Q: One leucine in a loop of the target is touched by two of the binder's helices. What are the proteins?

A: The target is a head-to-tail stopper protein, possibly just one domain, and the binder is a 65-residue minibinder. Every structure and outcome here is a model's prediction, untested by experiment.

Q: These are the sequences. Target: MSEFTLGQRVRFTTHLRRGWDGEGNGRGSGKAWLPVPVFSKRTPPREGIIVGKRTLSNGWYAYGTYEDPGIYTPKEHFTAWMVVTDLRSAPVHVLPEHITPLEES

Starting binder: SREEIQEIYRQTIEEYAKENPGASAEEIRKQGEMAAIAFLLSDKGPERFDWRLVKRYLKSILEEQ

Predicted starting complex, target first:
Amino acid sequence: MSEFTLGQRVRFTTHLRRGWDGEGNGRGSGKAWLPVPVFSKRTPPREGIIVGKRTLSNGWYAYGTYEDPGIYTPKEHFTAWMVVTDLRSAPVHVLPEHITPLEES
Amino acid sequence: SREEIQEIYRQTIEEYAKENPGASAEEIRKQGEMAAIAFLLSDKGPERFDWRLVKRYLKSILEEQ
């Protein structure tokens, strides 16, 4: 399990987005954090700064009715790191296995 | 200190621009901002860290130049 420190310079290859995991039925759907690539054909993998750590969850969202609101039930928890690239963008969440230290020479 | 952060930002953007003549203004600015963030966070320690406050502070002092 990788550990990072606040302010550490890193390279990262994905970030997490919130979405549906493709499992579901008429009563609910799986709701998950899904990795997507952050680099493009024109740029190398992103560089950023560690600014925090969060415990996130994937789980089940049971649809609501007119009488009852929808309910999310966490099923698994995991750690993601918060990474920023500048002062204008919100931090993104990144899985530890998609982060490597950026070595200073 | 505020002055140290401003100096690190300025030095970083100048050095990066020299070493990367094709870099866009946005790329150069991001490098300076990352250096300022890294310096501030490495210097202080994380006892009552709040990224929103840190972001607001850094934006304020870096825009004064």

How do they meet?

A: That leucine is the target's Leu87, flanked by Asp86 and Arg88. The binder's Glu33 and Ile37 reach it from helix 2, and Trp51, Lys55, Leu58 and Lys59 from helix 3. Nearby, the binder's Met34, Leu41 and Phe49 cover a largely nonpolar patch that includes the target's Leu6, Ile49 and Val51. Each design alters the binder and is compared with the best design so far.

Q: What does E26Q do in helix 2?

A: Predicted binding is unchanged. Neither glutamate nor glutamine keeps a steady contact with the target, so the charge here seems to matter little.

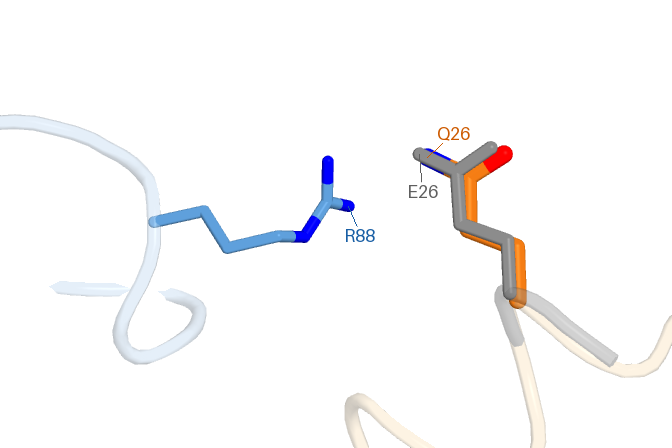
The E26Q change near the target's Arg88, with the old side chain gray, the new one orange and target residues blue. The close-ups each come from a single predicted structure, whose polar contacts are dashed; some don't hold up in repeat predictions, and the text doesn't count them.

Q: And R29Q, A38M, L58D and L62V together?

A: They are predicted to diminish binding sharply, leaving no reliable placement for the binder. Leu58 had rested on the target's Leu87, an unpromising neighbour for aspartate, and methionine may be too big where Ala38 grazed the target's Gly7 and Ile49. No single change can be blamed.

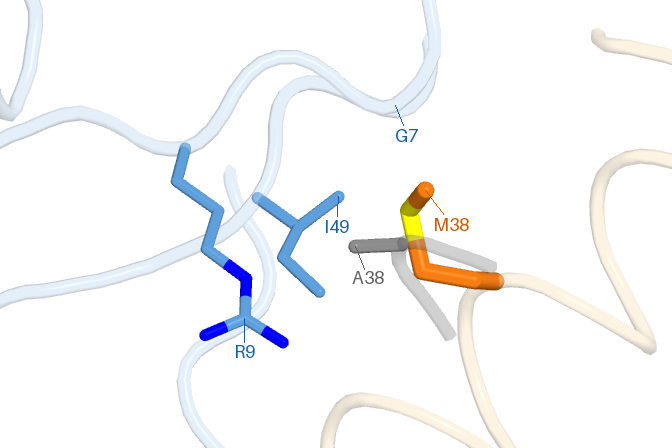
The A38M change with the target's Gly7, Arg9 and Ile49.

Q: How about K30N, E33L, I37L and F49Y?

A: Predicted affinity falls steeply, and the binding position becomes uncertain. Asparagine cannot reproduce Lys30's salt bridge to the target's Asp86, nor leucine Glu33's hydrogen bond to the backbone of Leu87. Two nonpolar contact residues also change, so the cause stays open.

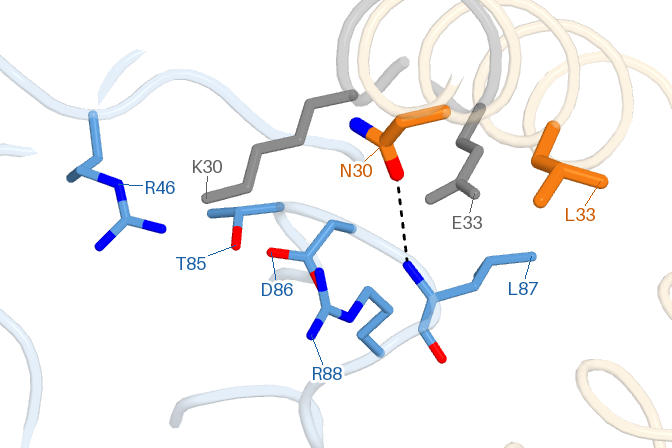
The K30N and E33L changes with the target's Arg46 and Thr85 through Arg88.

Q: What comes of S42R in helix 2?

A: It is predicted to boost binding, giving a new best design so far. Serine only brushed the target's Leu6, and arginine has no lasting contact, so the contacts do not explain the gain. Arginine generally suits helices better than serine, which might contribute.

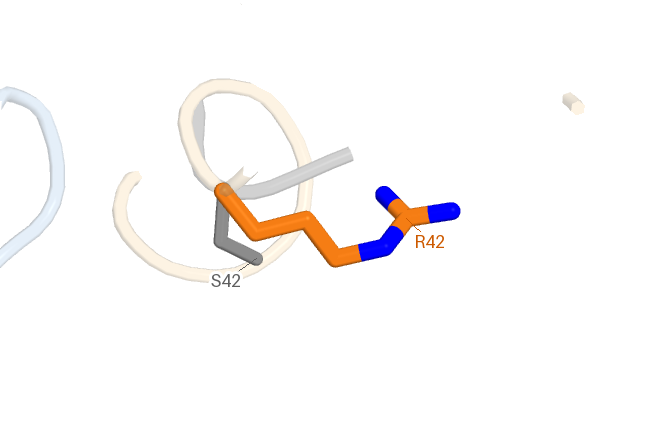
The S42R change, with no target residue close enough to draw.

Q: With that arginine kept, what does K30L do?

A: Predicted binding is greatly reduced. Leucine still touches the target's Asp86 but forms no salt bridge. The binder's Glu33 also stops packing against Asp86, and Met34 against Thr85. A bulky nonpolar group may unsettle this polar edge, so the missing bridge need not be the cause.

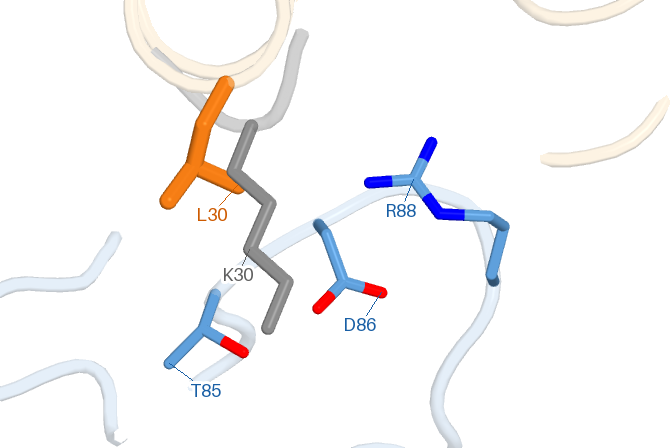
The K30L change with the target's Thr85, Asp86 and Arg88.

Q: What about K30E, M34A, A36M and A38S?

A: The combination is predicted to be very harmful, and no dependable complex emerges. Met34 had stretched across the target's Glu47, Gly48, Ile49 and Thr85, which alanine is too short to cover. That is a plausible cause, though it is not isolated.

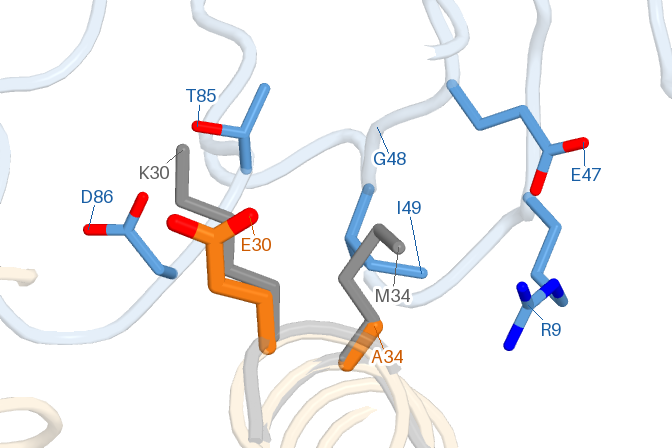
The M34A and K30E changes, laid onto the earlier pose, with the target's Arg9, Glu47 through Ile49, Thr85 and Asp86.

Q: How does Q11R in helix 1 fare?

A: It is predicted to be harmless, without helping. Neither side chain engages the target steadily, and the best design so far stands.

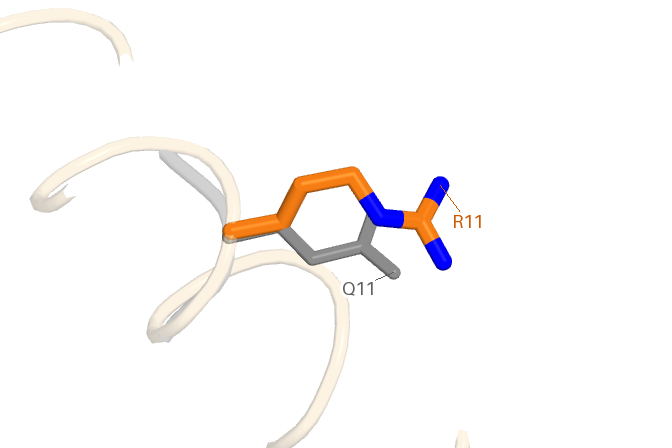
The Q11R change, with no target residue within drawing range.

Q: And I37E in helix 2?

A: Predicted affinity falls drastically, with the binder no longer confidently placed. Ile37 sat against the target's Ile49 and Leu87. A carboxylate there would probably give up its water without finding a partner, suggesting that this position needs a nonpolar side chain.

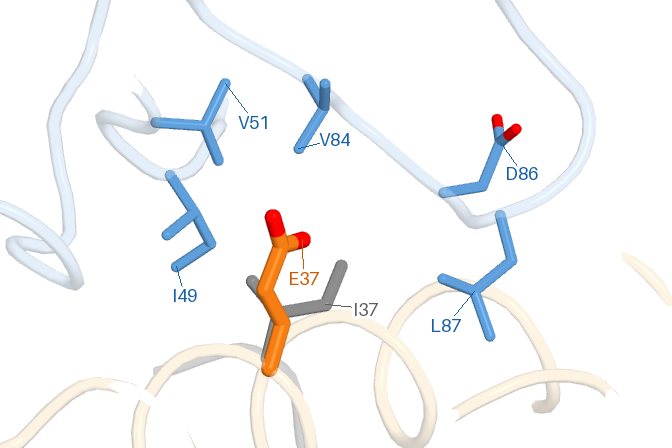
The I37E change, laid onto the earlier pose, with the target's Ile49, Val51, Val84, Asp86 and Leu87.

Q: What happens with E33M?

A: This change is predicted to diminish binding severely, and the model settles on no clear arrangement. Glu33 lies near the target's Asp86, a like charge, but also hydrogen-bonds to the backbone of Leu87. Methionine removes both features, so the bond seems to outweigh any repulsion.

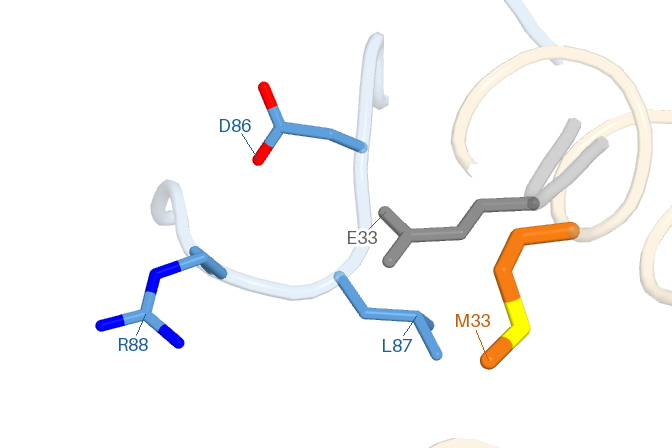
The E33M change with the target's Asp86, Leu87 and Arg88.

Q: What of E33Q, I37L, L41F and F49L?

A: Predicted binding is much reduced. Gln33 touches the target's Leu87 without the backbone bond, and Leu37 keeps Ile49 but loses Leu87. Phe41 trades the target's Gly7 for Val51, while Leu49 lets go of Leu6. The binder's Met34 shifts its contacts and Lys30 loses its salt bridge. Together, these chemically modest changes appear to spoil the fit.

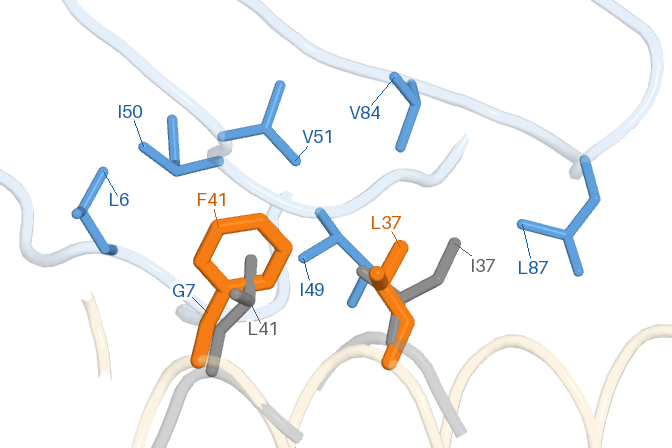
The L41F and I37L changes with the target's Leu6, Gly7, Ile49 through Val51, Val84 and Leu87.

Q: What does K30E do alone?

A: Predicted binding is essentially unchanged, so lysine stays. Glutamate gives up the bridge to the target's Asp86 and sits near that like charge, but forms salt bridges with the target's Arg42 and Arg46. The binder's Glu27 also meets the target's Arg42. New partners may offset the loss, and the original bridge looks dispensable.

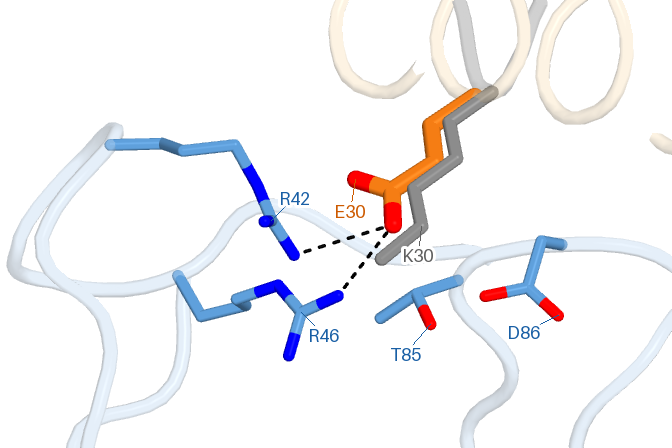
The K30E change with the target's Arg42, Arg46, Thr85 and Asp86.

Q: How does E33W turn out?

A: It is predicted to be strongly harmful, with no trustworthy binding position. Tryptophan offers more packing surface but, like methionine, cannot stand in for glutamate as a hydrogen-bond acceptor at the target's Leu87. Its bulk may add to the problem.

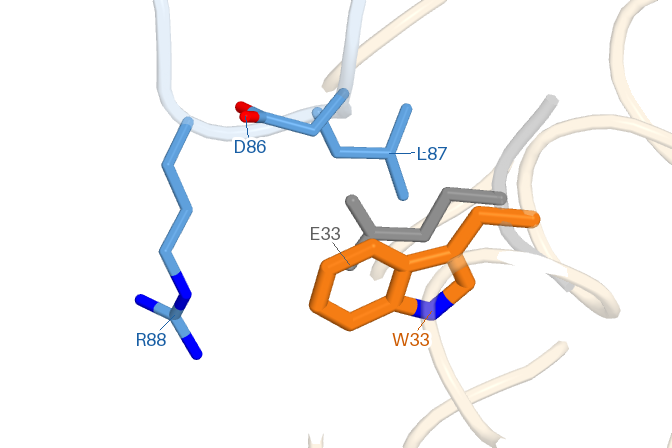
The E33W change with the target's Asp86, Leu87 and Arg88.

Q: And K30E with R42S, F49P and V54A?

A: Predicted affinity falls a long way. Here Glu30 lies against the target's Asp86 without the compensating arginine bridges. Pro49 retains the target's Leu6 but loses Val51, and the return to Ser42 undoes an earlier gain. Position 54 makes no steady contact either way. Since K30E alone is neutral, the other changes are probably involved.

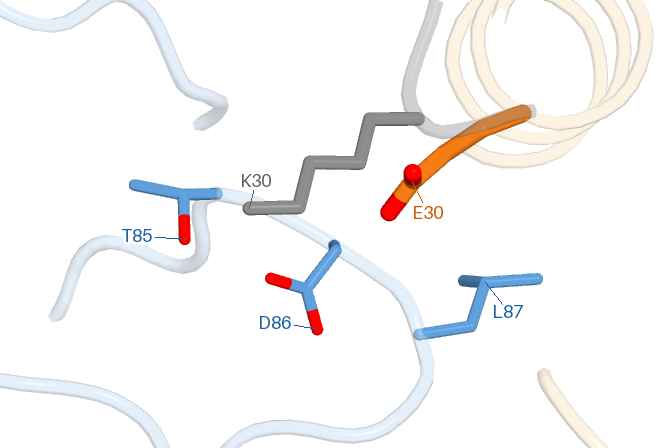
The K30E change with the target's Thr85, Asp86 and Leu87.

Q: What about K30A, A38S, K55R and E63A?

A: Predicted binding is improved, and this becomes the best design so far, with all four carried forward. Ser38 hydrogen-bonds to the backbone of the target's Gly7, which alanine only skimmed. Arg55 keeps lysine's packing on the target's Leu87 and adds a bond to its backbone. Ala30 gives up the salt bridge and hardly reaches the target, while position 63 has no steady contact. The two backbone bonds could explain the gain, but neither is tested separately.

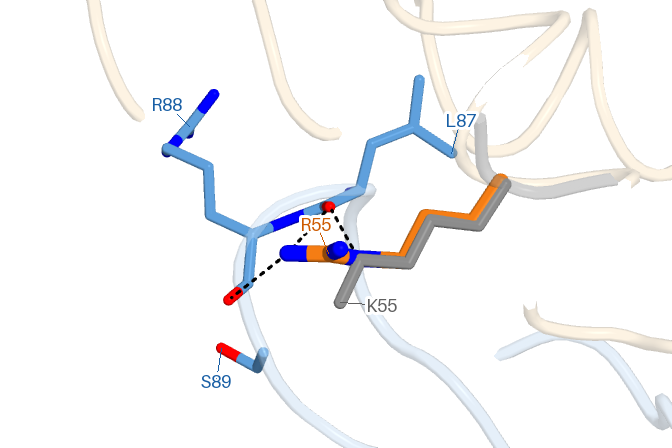
The K55R change with the target's Leu87, Arg88 and Ser89.

Q: From there, what do E33R, I37L, F49Y and R55F do?

A: They are predicted to diminish binding heavily. Some contacts look attractive: Arg33 pairs with the target's Asp86, Tyr49 bonds to the backbone of Val51, and Phe55 spreads over Val51, Val84, Leu87 and Pro91. However, positions 33 and 55 both lose their bonds to the Leu87 backbone, and Leu37 loses contact with that leucine. Also gone is the salt bridge Glu33 makes to the target's Arg88 in the best design so far. The additions apparently cannot compensate.

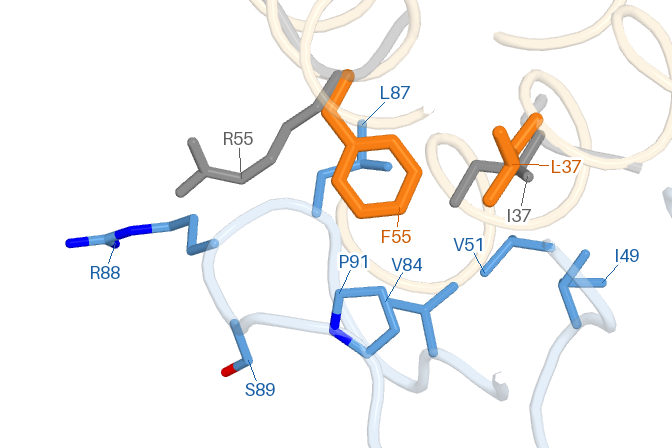
The R55F and I37L changes with the target's Ile49, Val51, Val84, Leu87 through Ser89 and Pro91.

Q: What does R48H do in the binder's loop?

A: Predicted affinity holds about level, and arginine is retained. Although next to the binder's Phe49, this position has no persistent target contact with either side chain.

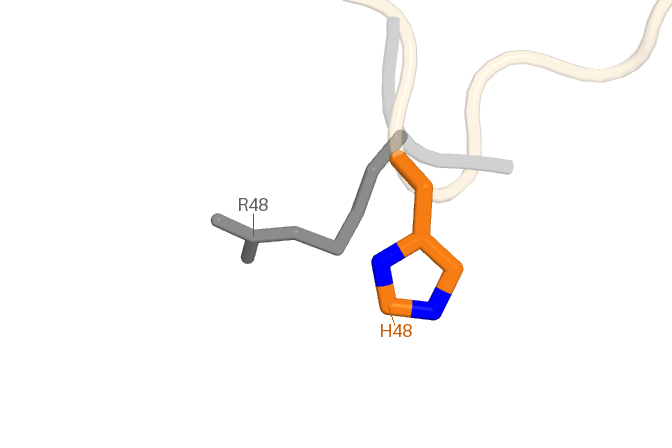
The R48H change, with no target residue near enough to show.

Q: And R29T, Q31N, L41Y and L62W?

A: Predicted binding is reduced by a wide margin. Thr29 largely withdraws from the target's Arg88. Gln31 had hydrogen-bonded to the target's Arg9 and Glu47, but the shorter asparagine holds only Arg9. Tyr41 keeps leucine's partners, yet the binder's Phe49 loses the target's Val51, perhaps through crowding. Trp62 gains packing on the target's Leu87, without rescuing the combination.

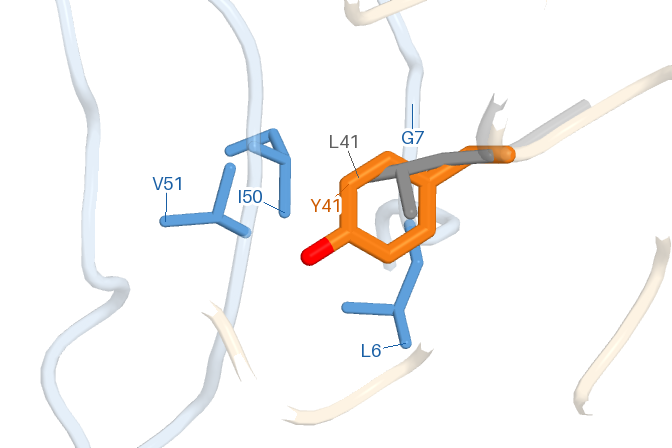
The L41Y change with the target's Leu6, Gly7, Ile50 and Val51.

Q: How about E47S in the binder's loop?

A: It is predicted to be neutral and is not adopted. Neither residue holds a contact with the target, so there seems little to gain or lose.

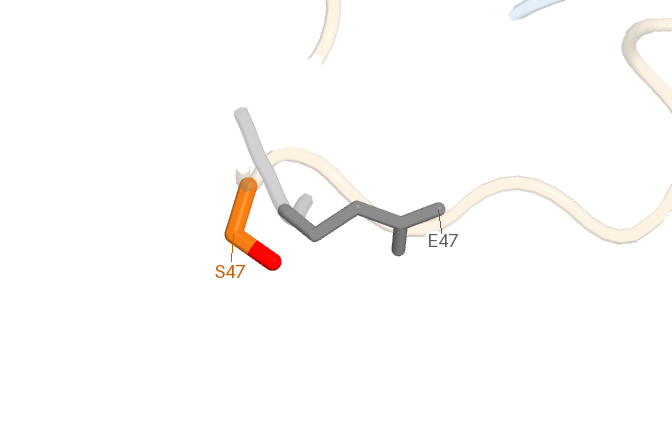
The E47S change, with no target residue close enough to draw.

Q: And K59L in helix 3?

A: Predicted binding is practically unchanged, so lysine remains. Leucine lies against the target's Leu87 as lysine did, though the binder's Arg55 loses its packing there. Lysine's hydrocarbon stem may already supply what this contact needs.

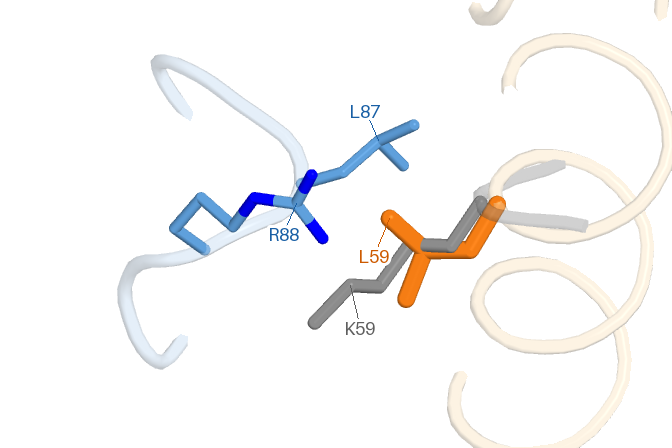
The K59L change with the target's Leu87 and Arg88.

Q: Which design is best overall?

A: The one carrying K30A, A38S, S42R, K55R and E63A. Its predicted binding is greatly improved over the start, and its interface is modelled with confidence.

Its sequence is: SREEIQEIYRQTIEEYAKENPGASAEEIRAQGEMAAISFLLRDKGPERFDWRLVRRYLKSILAEQ

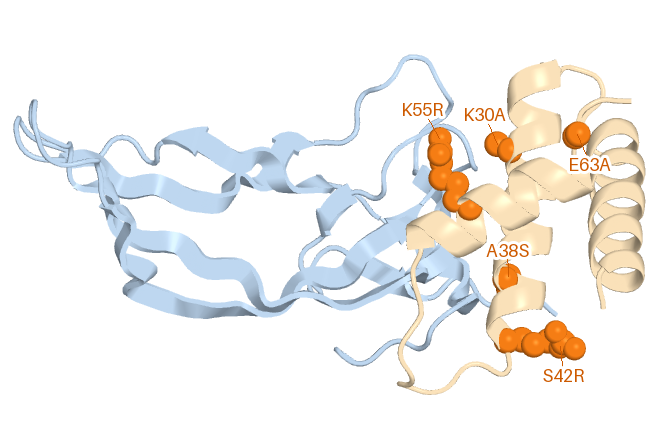
The final complex, with the target pale blue, the binder pale orange and side chains that differ from the start as orange spheres.

Q: What does this target want from a binder?

A: The predictions favor a nonpolar core with hydrogen bonds to the target's backbone around it. The binder's Ile37 bridges the target's Ile49 and Leu87, while Met34, Leu41, Phe49 and Trp51 cover the surrounding surface and Leu58 and Lys59 flank Leu87. Only position 37 among the core residues is changed alone, so support for the others rests on contacts and combined changes.

The clearest polar preference is the binder's Glu33, which bonds to the Leu87 backbone and pairs with the target's Arg88. The best design also uses Arg55 at that backbone, a small hydroxyl from Ser38 at the target's Gly7, and Gln31 to span the target's Arg9 and Glu47. Arginine is favored at binder position 42, for reasons the contacts do not reveal.

The predictions argue against replacing Glu33, burying an acid at 37, or placing leucine at 30, where lysine, glutamate and, in combination, alanine are all accepted. Aromatic rings at 41 and leucine at 37 appear only in poorly performing combinations and deserve caution. The changes tried at binder positions 11, 26, 47, 48 and 59 make little predicted difference.